# Redesigning a nanobody against HicA

The target was HicA, the toxin of a bacterial toxin–antitoxin pair. Its site comprised two helical stretches, the adjoining loop residues and both ends of the modelled chain.

Target sequence: MKANPAGIKYAELCKVCDDYFGKPTQKSTSHRRYKTPWPGDPRVNIQNKNRMAKPYQVKQVLKAIQLLAGG

Starting nanobody sequence: QVQLQESGGGLVQAGGSLRLSCAASERSISNYLLGWYRQAPGKEREFVATITHHHMTAYADSVKGRFTISRDNAKNTVYLQMNSLKPEDTAVYYCAAYRRYGGEGYTYWGQGTQVTVSS

In silico complex, binder last:
């Protein structure tokens, strides 16, 4: 599957965030917020836009993932 | 715990290509976040590329369009195809695997493989 921020479904992004950041600290039917091990940015917030993730939030998650593995 | 071993590094002329491999053992990598990082002498280790277990990828700006990360879960291996190599790509390249276990996140690192790009 090709990684394209504009083409990522919300449900897929939720699975990724759950796997790498754990339980969301805030959760509703339309949005989730996750704790990160660092203070401040990047933050991990995701919102359901007609079953799709918002592209800028996908980019933020990918940035957070870079920091998560690296350390 | 997963154990990682990089291979495929070496000396290459600018403009050339290398393919790095990172073989994992002890555990399957199918549910891990995998990545490549590099460290040049006198510099901090920096992010190069990452691939999720859902095959989402991200790259450092300095390598976009030249490097490709991929994974083969059946072979328990992650790869970095490096094309159009430049002297500034010279570094020790490290493979990393990250997973949450028991509510905590853990990153496992390989020992590194040297890539040297000559002009």
């Amino acid at each position: 599957m090709k990684a394209n921020p504009a083409g990522i479904k919300y449900a897929e992004l939720c699975k990724v965030c759950d796997d790498y950041f754990g339980k969301p600290t805030q959760k509703s039917t339309s949005h989730r917020r996750y704790k990160t091990p660092w203070p401040g940015d990047p933050r991990v917030n995701i919102q359901n836009k007609n079953r799709m993730a918002k592209p800028y939030q996908v980019k933020q998650v990918l940035k957070a993932i870079q920091l998560l593995a690296g350390g | 715990q997963v154990q990682l071993q990089e291979s495929g590094g070496g000396l290459v002329q600018a403009g050339g290509s290398l393919r790095l491999s990172c073989a994992a053992s002890e555990r399957s990598i199918s549910n891990y976040l995998l990545g490549w990082y590099r460290q040049a002498p006198g510099k901090e280790r920096e992010f190069v590329a990452t691939i999720t277990h859902h095959h989402m990828t991200a790259y450092a700006d300095s390598v976009k369009g030249r490097f490709t990360i991929s994974r083969d879960n059946a072979k328990n291996t992650v790869y970095l195809q490096m094309n159009s190599l430049k002297p500034e790509d010279t570094a020790v390249y490290y493979c990393a695997a990250y997973r949450r276990y028991g509510g905590e996140g853990y990153t496992y690192w390989g020992q590194g493989t040297q890539v040297t790009v000559s002009s």

All structures and binding outcomes here were computed, and none came from an experiment. Numbering ran sequentially along each chain, without an antibody scheme.

At the start, binder residues L33, T52, H53, Y98 and R100 gathered around target Y20. The binder's framework residues Y37, F47 and W109 met the target's C-terminal stretch.

## Round 1: H54F

The H54F variant's predicted affinity stayed about level with the baseline, the best design so far and here the starting one. In CDR2, phenylalanine lay against target K15 and V16 just as histidine had, and binder T107 picked up packing with target A69. A more hydrophobic ring apparently offered little here.

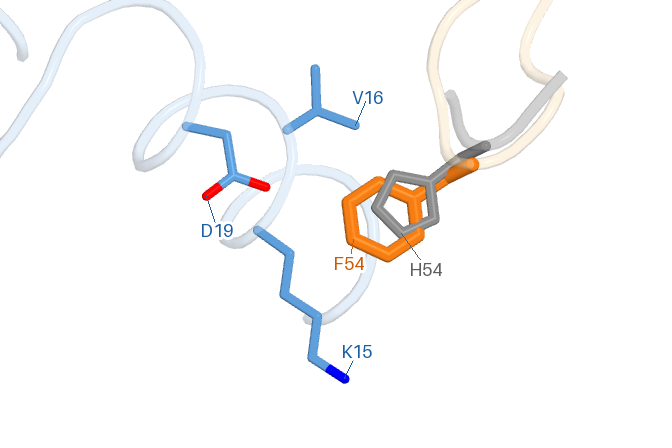
H54F beside target K15, V16 and D19, with the old side chain gray, the new one orange and target residues blue. Each close-up shows one of several predicted models, with close polar atoms joined by dashes; a bond that most other predictions lack is treated as absent in the text.

## Round 2: R100E

With the binder carrying R100E, predicted affinity fell steeply. The CDR3 arginine had rested against target Y20, F21 and G22, whereas the glutamate variant could not be placed reliably. Repulsion from the nearby target D18 and D19 was a plausible cause.

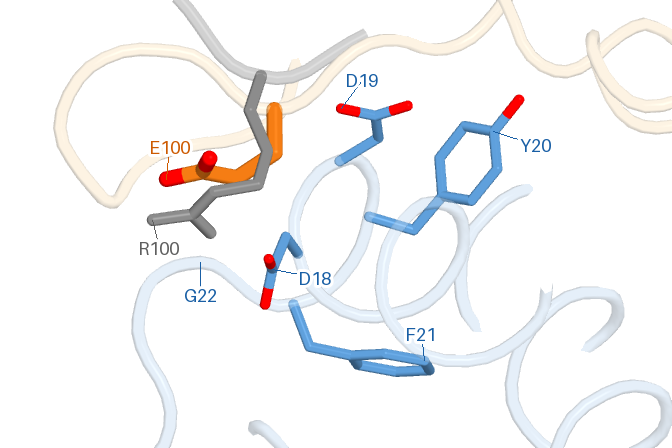
R100E with target D18, D19, Y20, F21 and G22.

## Round 3: T57I

As a result of T57I, modelled affinity increased, and the change entered the baseline. This CDR2 threonine had only grazed target A3 and L62. Isoleucine settled against target M1, while binder L33 gained contact with target A69. Pairing a nonpolar side chain with methionine may have supplied the benefit.

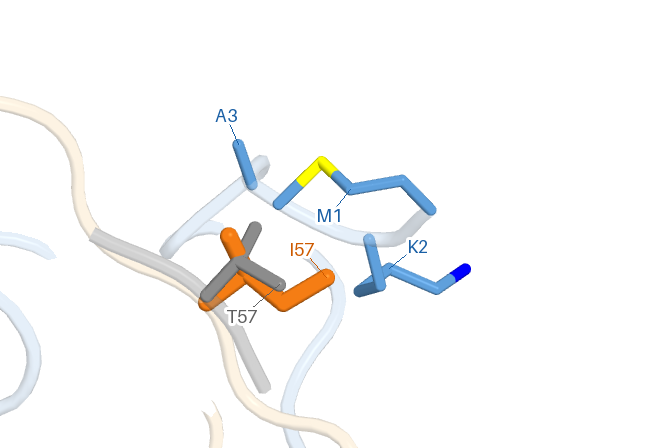
T57I with target M1, K2 and A3.

## Round 4: T107N

The T107N variant's predicted affinity rose far above the baseline, and the change was kept alongside T57I. In CDR3, threonine had hydrogen-bonded to the backbone of target A69. Asparagine bonded to the backbone at both L68 and A69 and lay against target G71.

Elsewhere, binder W109 gained a hydrogen bond to the target's G71 backbone and binder M56 reached target M1, though binder Y98 lost contact with target A69. The longer amide probably suited the end of the helix, where backbone carbonyls often lack partners.

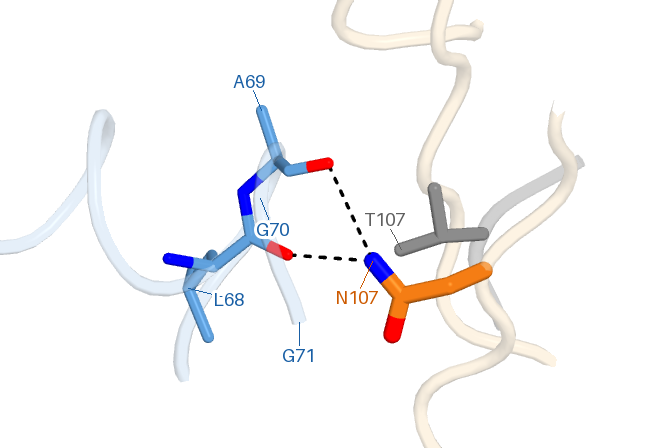
T107N with target L68, A69, G70 and G71.

## Round 5: Y98H

When the binder carried Y98H, computed affinity dropped sharply. The CDR3 tyrosine had touched target Y20 and L68 and hydrogen-bonded to the Y20 backbone. The variant gave no dependable binding geometry, so the reason remained a guess: histidine may have been too short to bridge those residues.

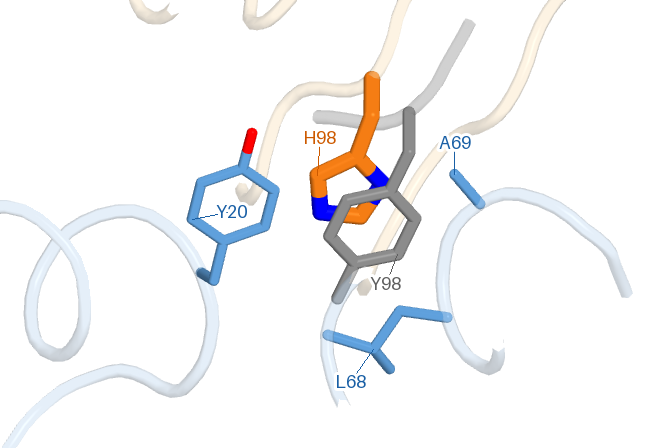
Y98H with target Y20, L68 and A69.

## Round 6: N31S

After N31S, predicted affinity held about steady, and the baseline was retained. The CDR1 asparagine had merely brushed target Y20, and serine made no lasting contact. There seemed to be little to lose at this peripheral position.

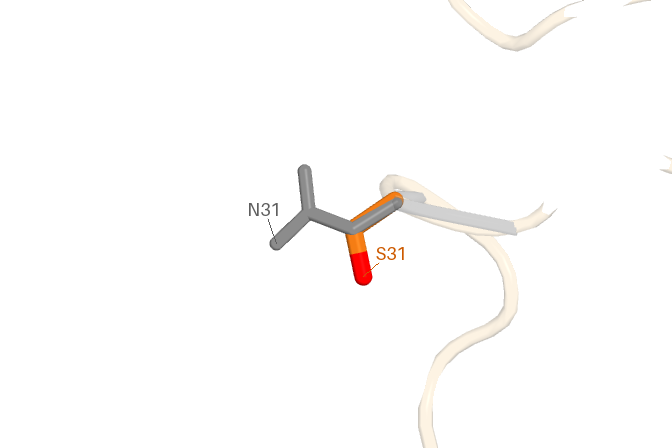
N31S, with no target residue near enough to draw.

## Round 7: A58F

The A58F variant's modelled affinity sank below the baseline. The CDR2 alanine had sat against target L62. Phenylalanine kept that contact and extended to target K63 and Q66, but binder M56 parted from target L13. The ring may have gained its wider reach by disturbing the neighboring fit.

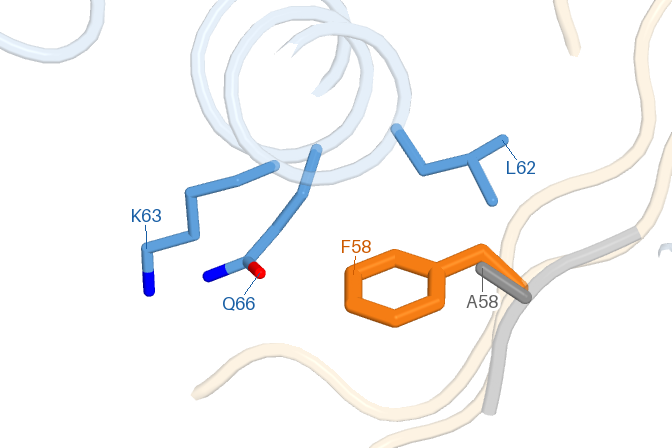
A58F with target L62, K63 and Q66.

## Round 8: L33K

With L33K in the binder, affinity was predicted to fall a long way. The CDR1 leucine had nestled among target Y20, I65 and A69, and no trustworthy arrangement emerged for lysine. Burying a charge in that largely nonpolar patch was probably costly.

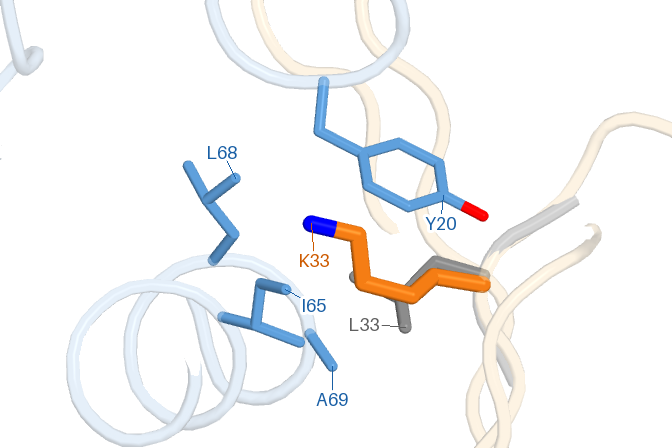
L33K laid onto the earlier design's pose, with target Y20, I65, L68 and A69.

## Round 9: R100D

As a result of R100D, computed affinity decreased greatly. Arginine's packing along target Y20, F21 and G22 gave way to glancing contact with D19, Y20 and G22. Binder Y98 and W109 also lost their hydrogen bonds to the target backbone. Together with R100E, this suggested that a shorter, negatively charged side chain was ill suited to the target's acidic edge.

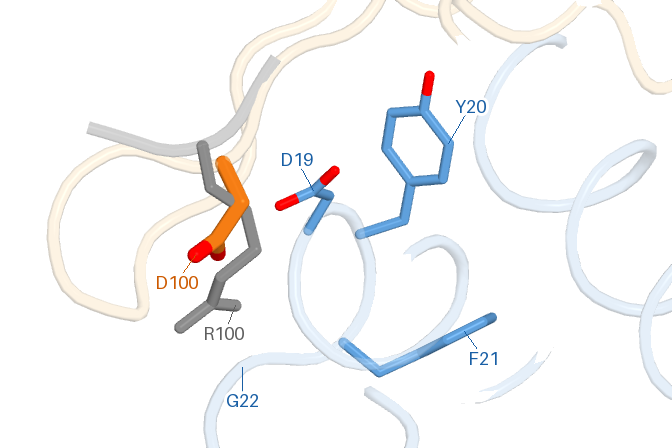
R100D with target D19, Y20, F21 and G22.

## Round 10: N107Y

The N107Y variant's predicted affinity sank far below the baseline. Tyrosine leaned on target L68 and G71 but lacked asparagine's hydrogen bonds to the L68 and A69 backbone. The bond from binder W109 to target G71 also disappeared. Aromatic packing appeared to be a poor replacement for polar contacts at this helix end.

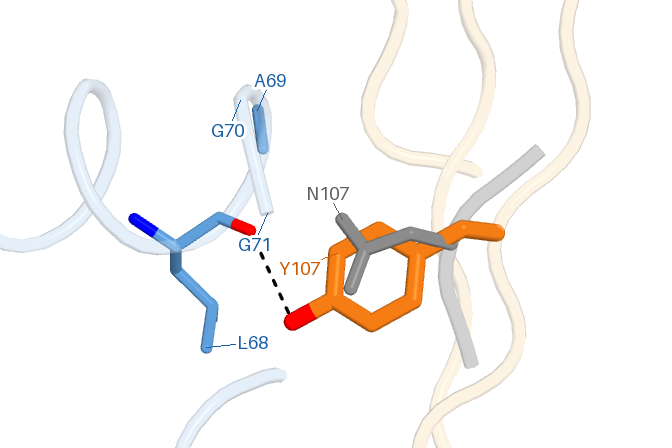
N107Y with target L68, A69, G70 and G71.

## Round 11: H53F

Once the binder carried H53F, modelled affinity fell heavily. In CDR2, phenylalanine preserved the packing against target D19 and Y20 and the bond from the binder's backbone to Y20, but lost histidine's side-chain hydrogen bonds to both. Binder T52 gained contact with target I65, while binder W109 lost its bond to target G71. A nonpolar ring may have shielded the target's D19 carboxylate from water without offering it a partner.

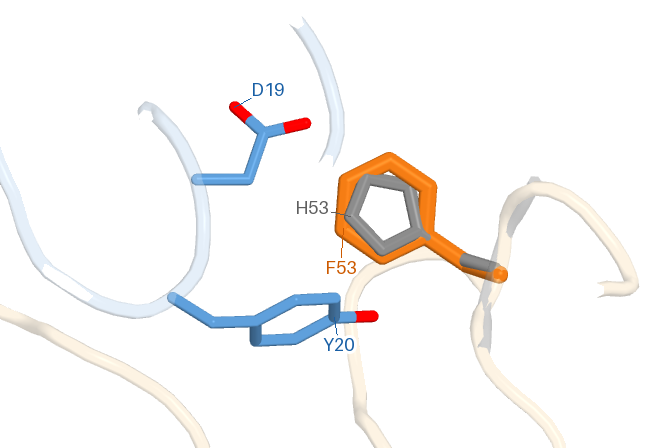
H53F with target D19 and Y20.

## Round 12: L33Y

L33Y brought a large decrease in predicted affinity. Tyrosine touched target Y20, I65 and A69, as leucine had, so the local contacts did not explain the loss. Farther away, binder M56 left target L13, and target G71 lost its packing with binder N107 and its bond to binder W109. The bulkier residue may have shifted how the nanobody sat.

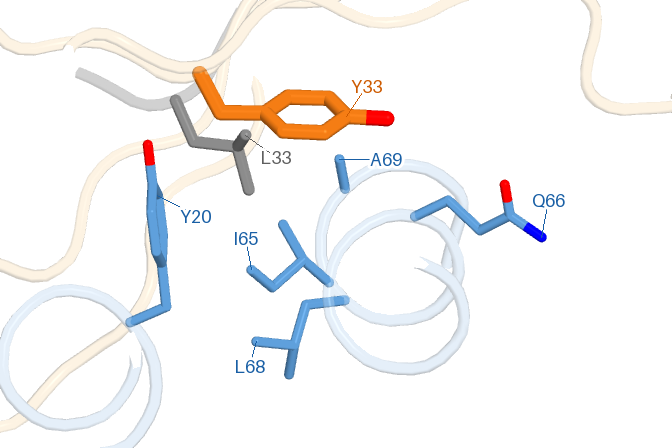
L33Y with target Y20, I65, Q66, L68 and A69.

## Round 13: H54Y

The H54Y variant's computed affinity remained close to the baseline, and the change was not kept. By now, binder H54 hydrogen-bonded to target D19 as well as touching K15 and V16. Tyrosine reproduced those interactions and added packing with D19, while binder M56 lost target M1. As with H54F, the position seemed tolerant of different rings.

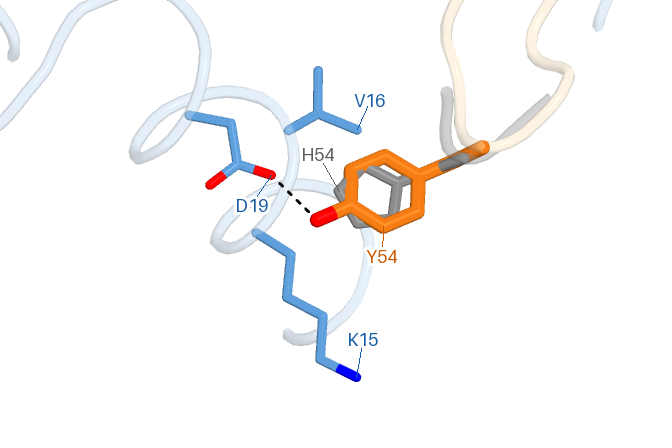
H54Y with target K15, V16 and D19.

## Round 14: T52Y

With the binder carrying T52Y, expected affinity dropped steeply. The CDR2 threonine had rested on target Y20. Tyrosine added contact with target V16 and a hydrogen bond to D19, and binder H55 bonded to target E12. However, binder H53 lost its bond and packing with target D19, along with its backbone bond to target Y20. The large ring probably displaced its neighbor.

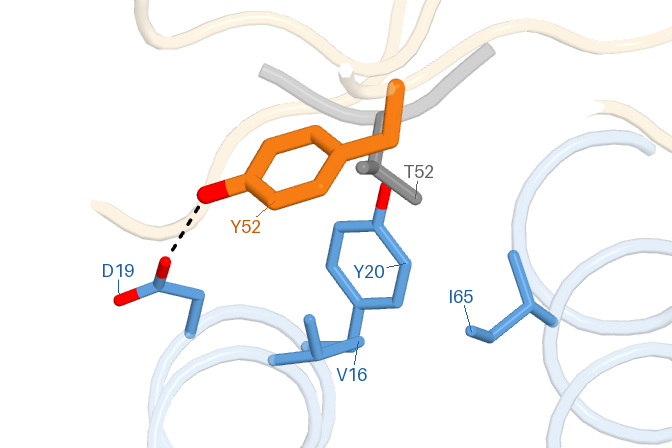
T52Y with target V16, D19, Y20 and I65.

## Round 15: T52F

As a result of T52F, predicted affinity decreased sharply. Phenylalanine spread beyond target Y20 to V16, L62 and I65, yet binder M56 lost target M1 and L13, and the backbone of binder H53 again lost its bond to target Y20. That shared loss suggested that CDR2 needed a small residue here to sit close to the target.

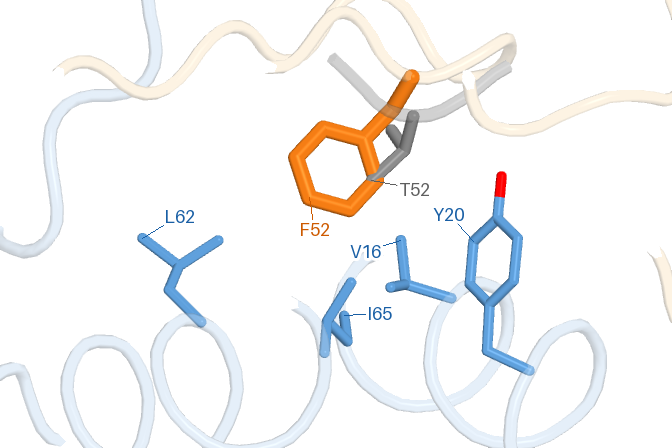
T52F with target V16, Y20, L62 and I65.

## Round 16: H53K

The H53K variant's modelled affinity stayed roughly level with the baseline, which kept histidine. Lysine retained packing with target D19 and the backbone bond to target Y20, but gave up the side-chain hydrogen bonds and Y20 packing. Losing those bonds therefore could not by itself explain H53F. Lysine's positive charge near target D19 may have compensated in a way phenylalanine could not.

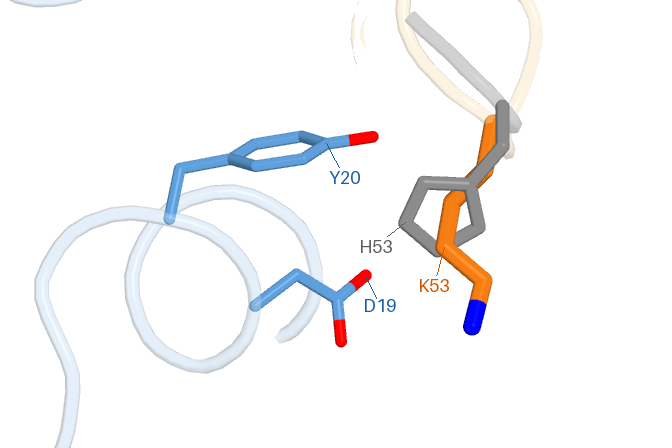
H53K with target D19 and Y20.

## Round 17: N107H

When the binder carried N107H, predicted affinity fell. Histidine kept the hydrogen bond to the target's L68 backbone and the contact with G71, but lost the bond to A69, and binder W109 no longer bonded to target G71. Partial retention of the backbone bonding may explain why histidine cost less than tyrosine.

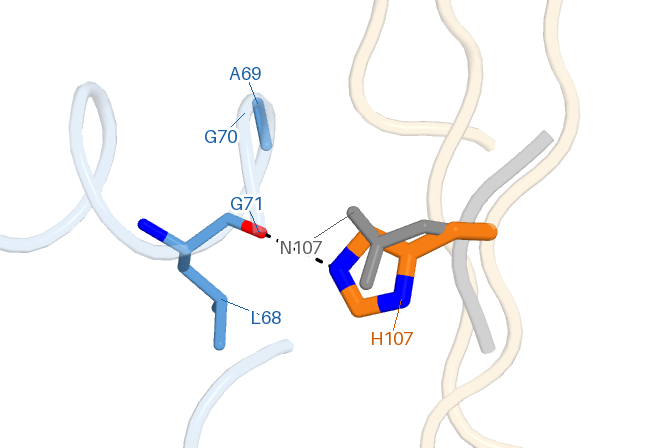
N107H with target L68, A69, G70 and G71.

## The final design and what the target favored

The best design combined T57I and T107N, and its predicted affinity stood far above that of the start.

Final nanobody sequence: QVQLQESGGGLVQAGGSLRLSCAASERSISNYLLGWYRQAPGKEREFVATITHHHMIAYADSVKGRFTISRDNAKNTVYLQMNSLKPEDTAVYYCAAYRRYGGEGYNYWGQGTQVTVSS

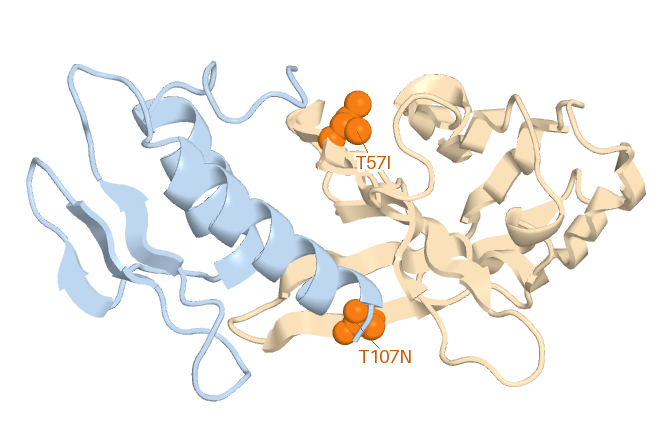
The final complex, with the target pale blue, the binder pale orange and the T57I and T107N side chains as orange spheres.

Around target Y20, the predictions favored a binder with a medium-sized aliphatic residue at 33, a small one at 52, tyrosine at 98 and arginine at 100. Beside target D19, binder position 53 accepted histidine or lysine, both of which preserved its backbone bond to target Y20.

At the target's C-terminus, they favored asparagine at binder position 107, hydrogen-bonding to the target backbone alongside binder Y37 and W109. Near the target's N-terminus, isoleucine was preferred to threonine at binder position 57. Binder Y37, F47, M56 and W109 belonged to the modelled interface but were never varied, while positions 31 and 54 tolerated the changes tried.

The predictions argued against acids at binder position 100, lysine at 33, histidine at 98, a nonpolar ring at 53 and either ring tried at 107. They also disfavored bulky aromatics at 33, 52 and 58, which kept or widened their own contacts while others were lost across the interface.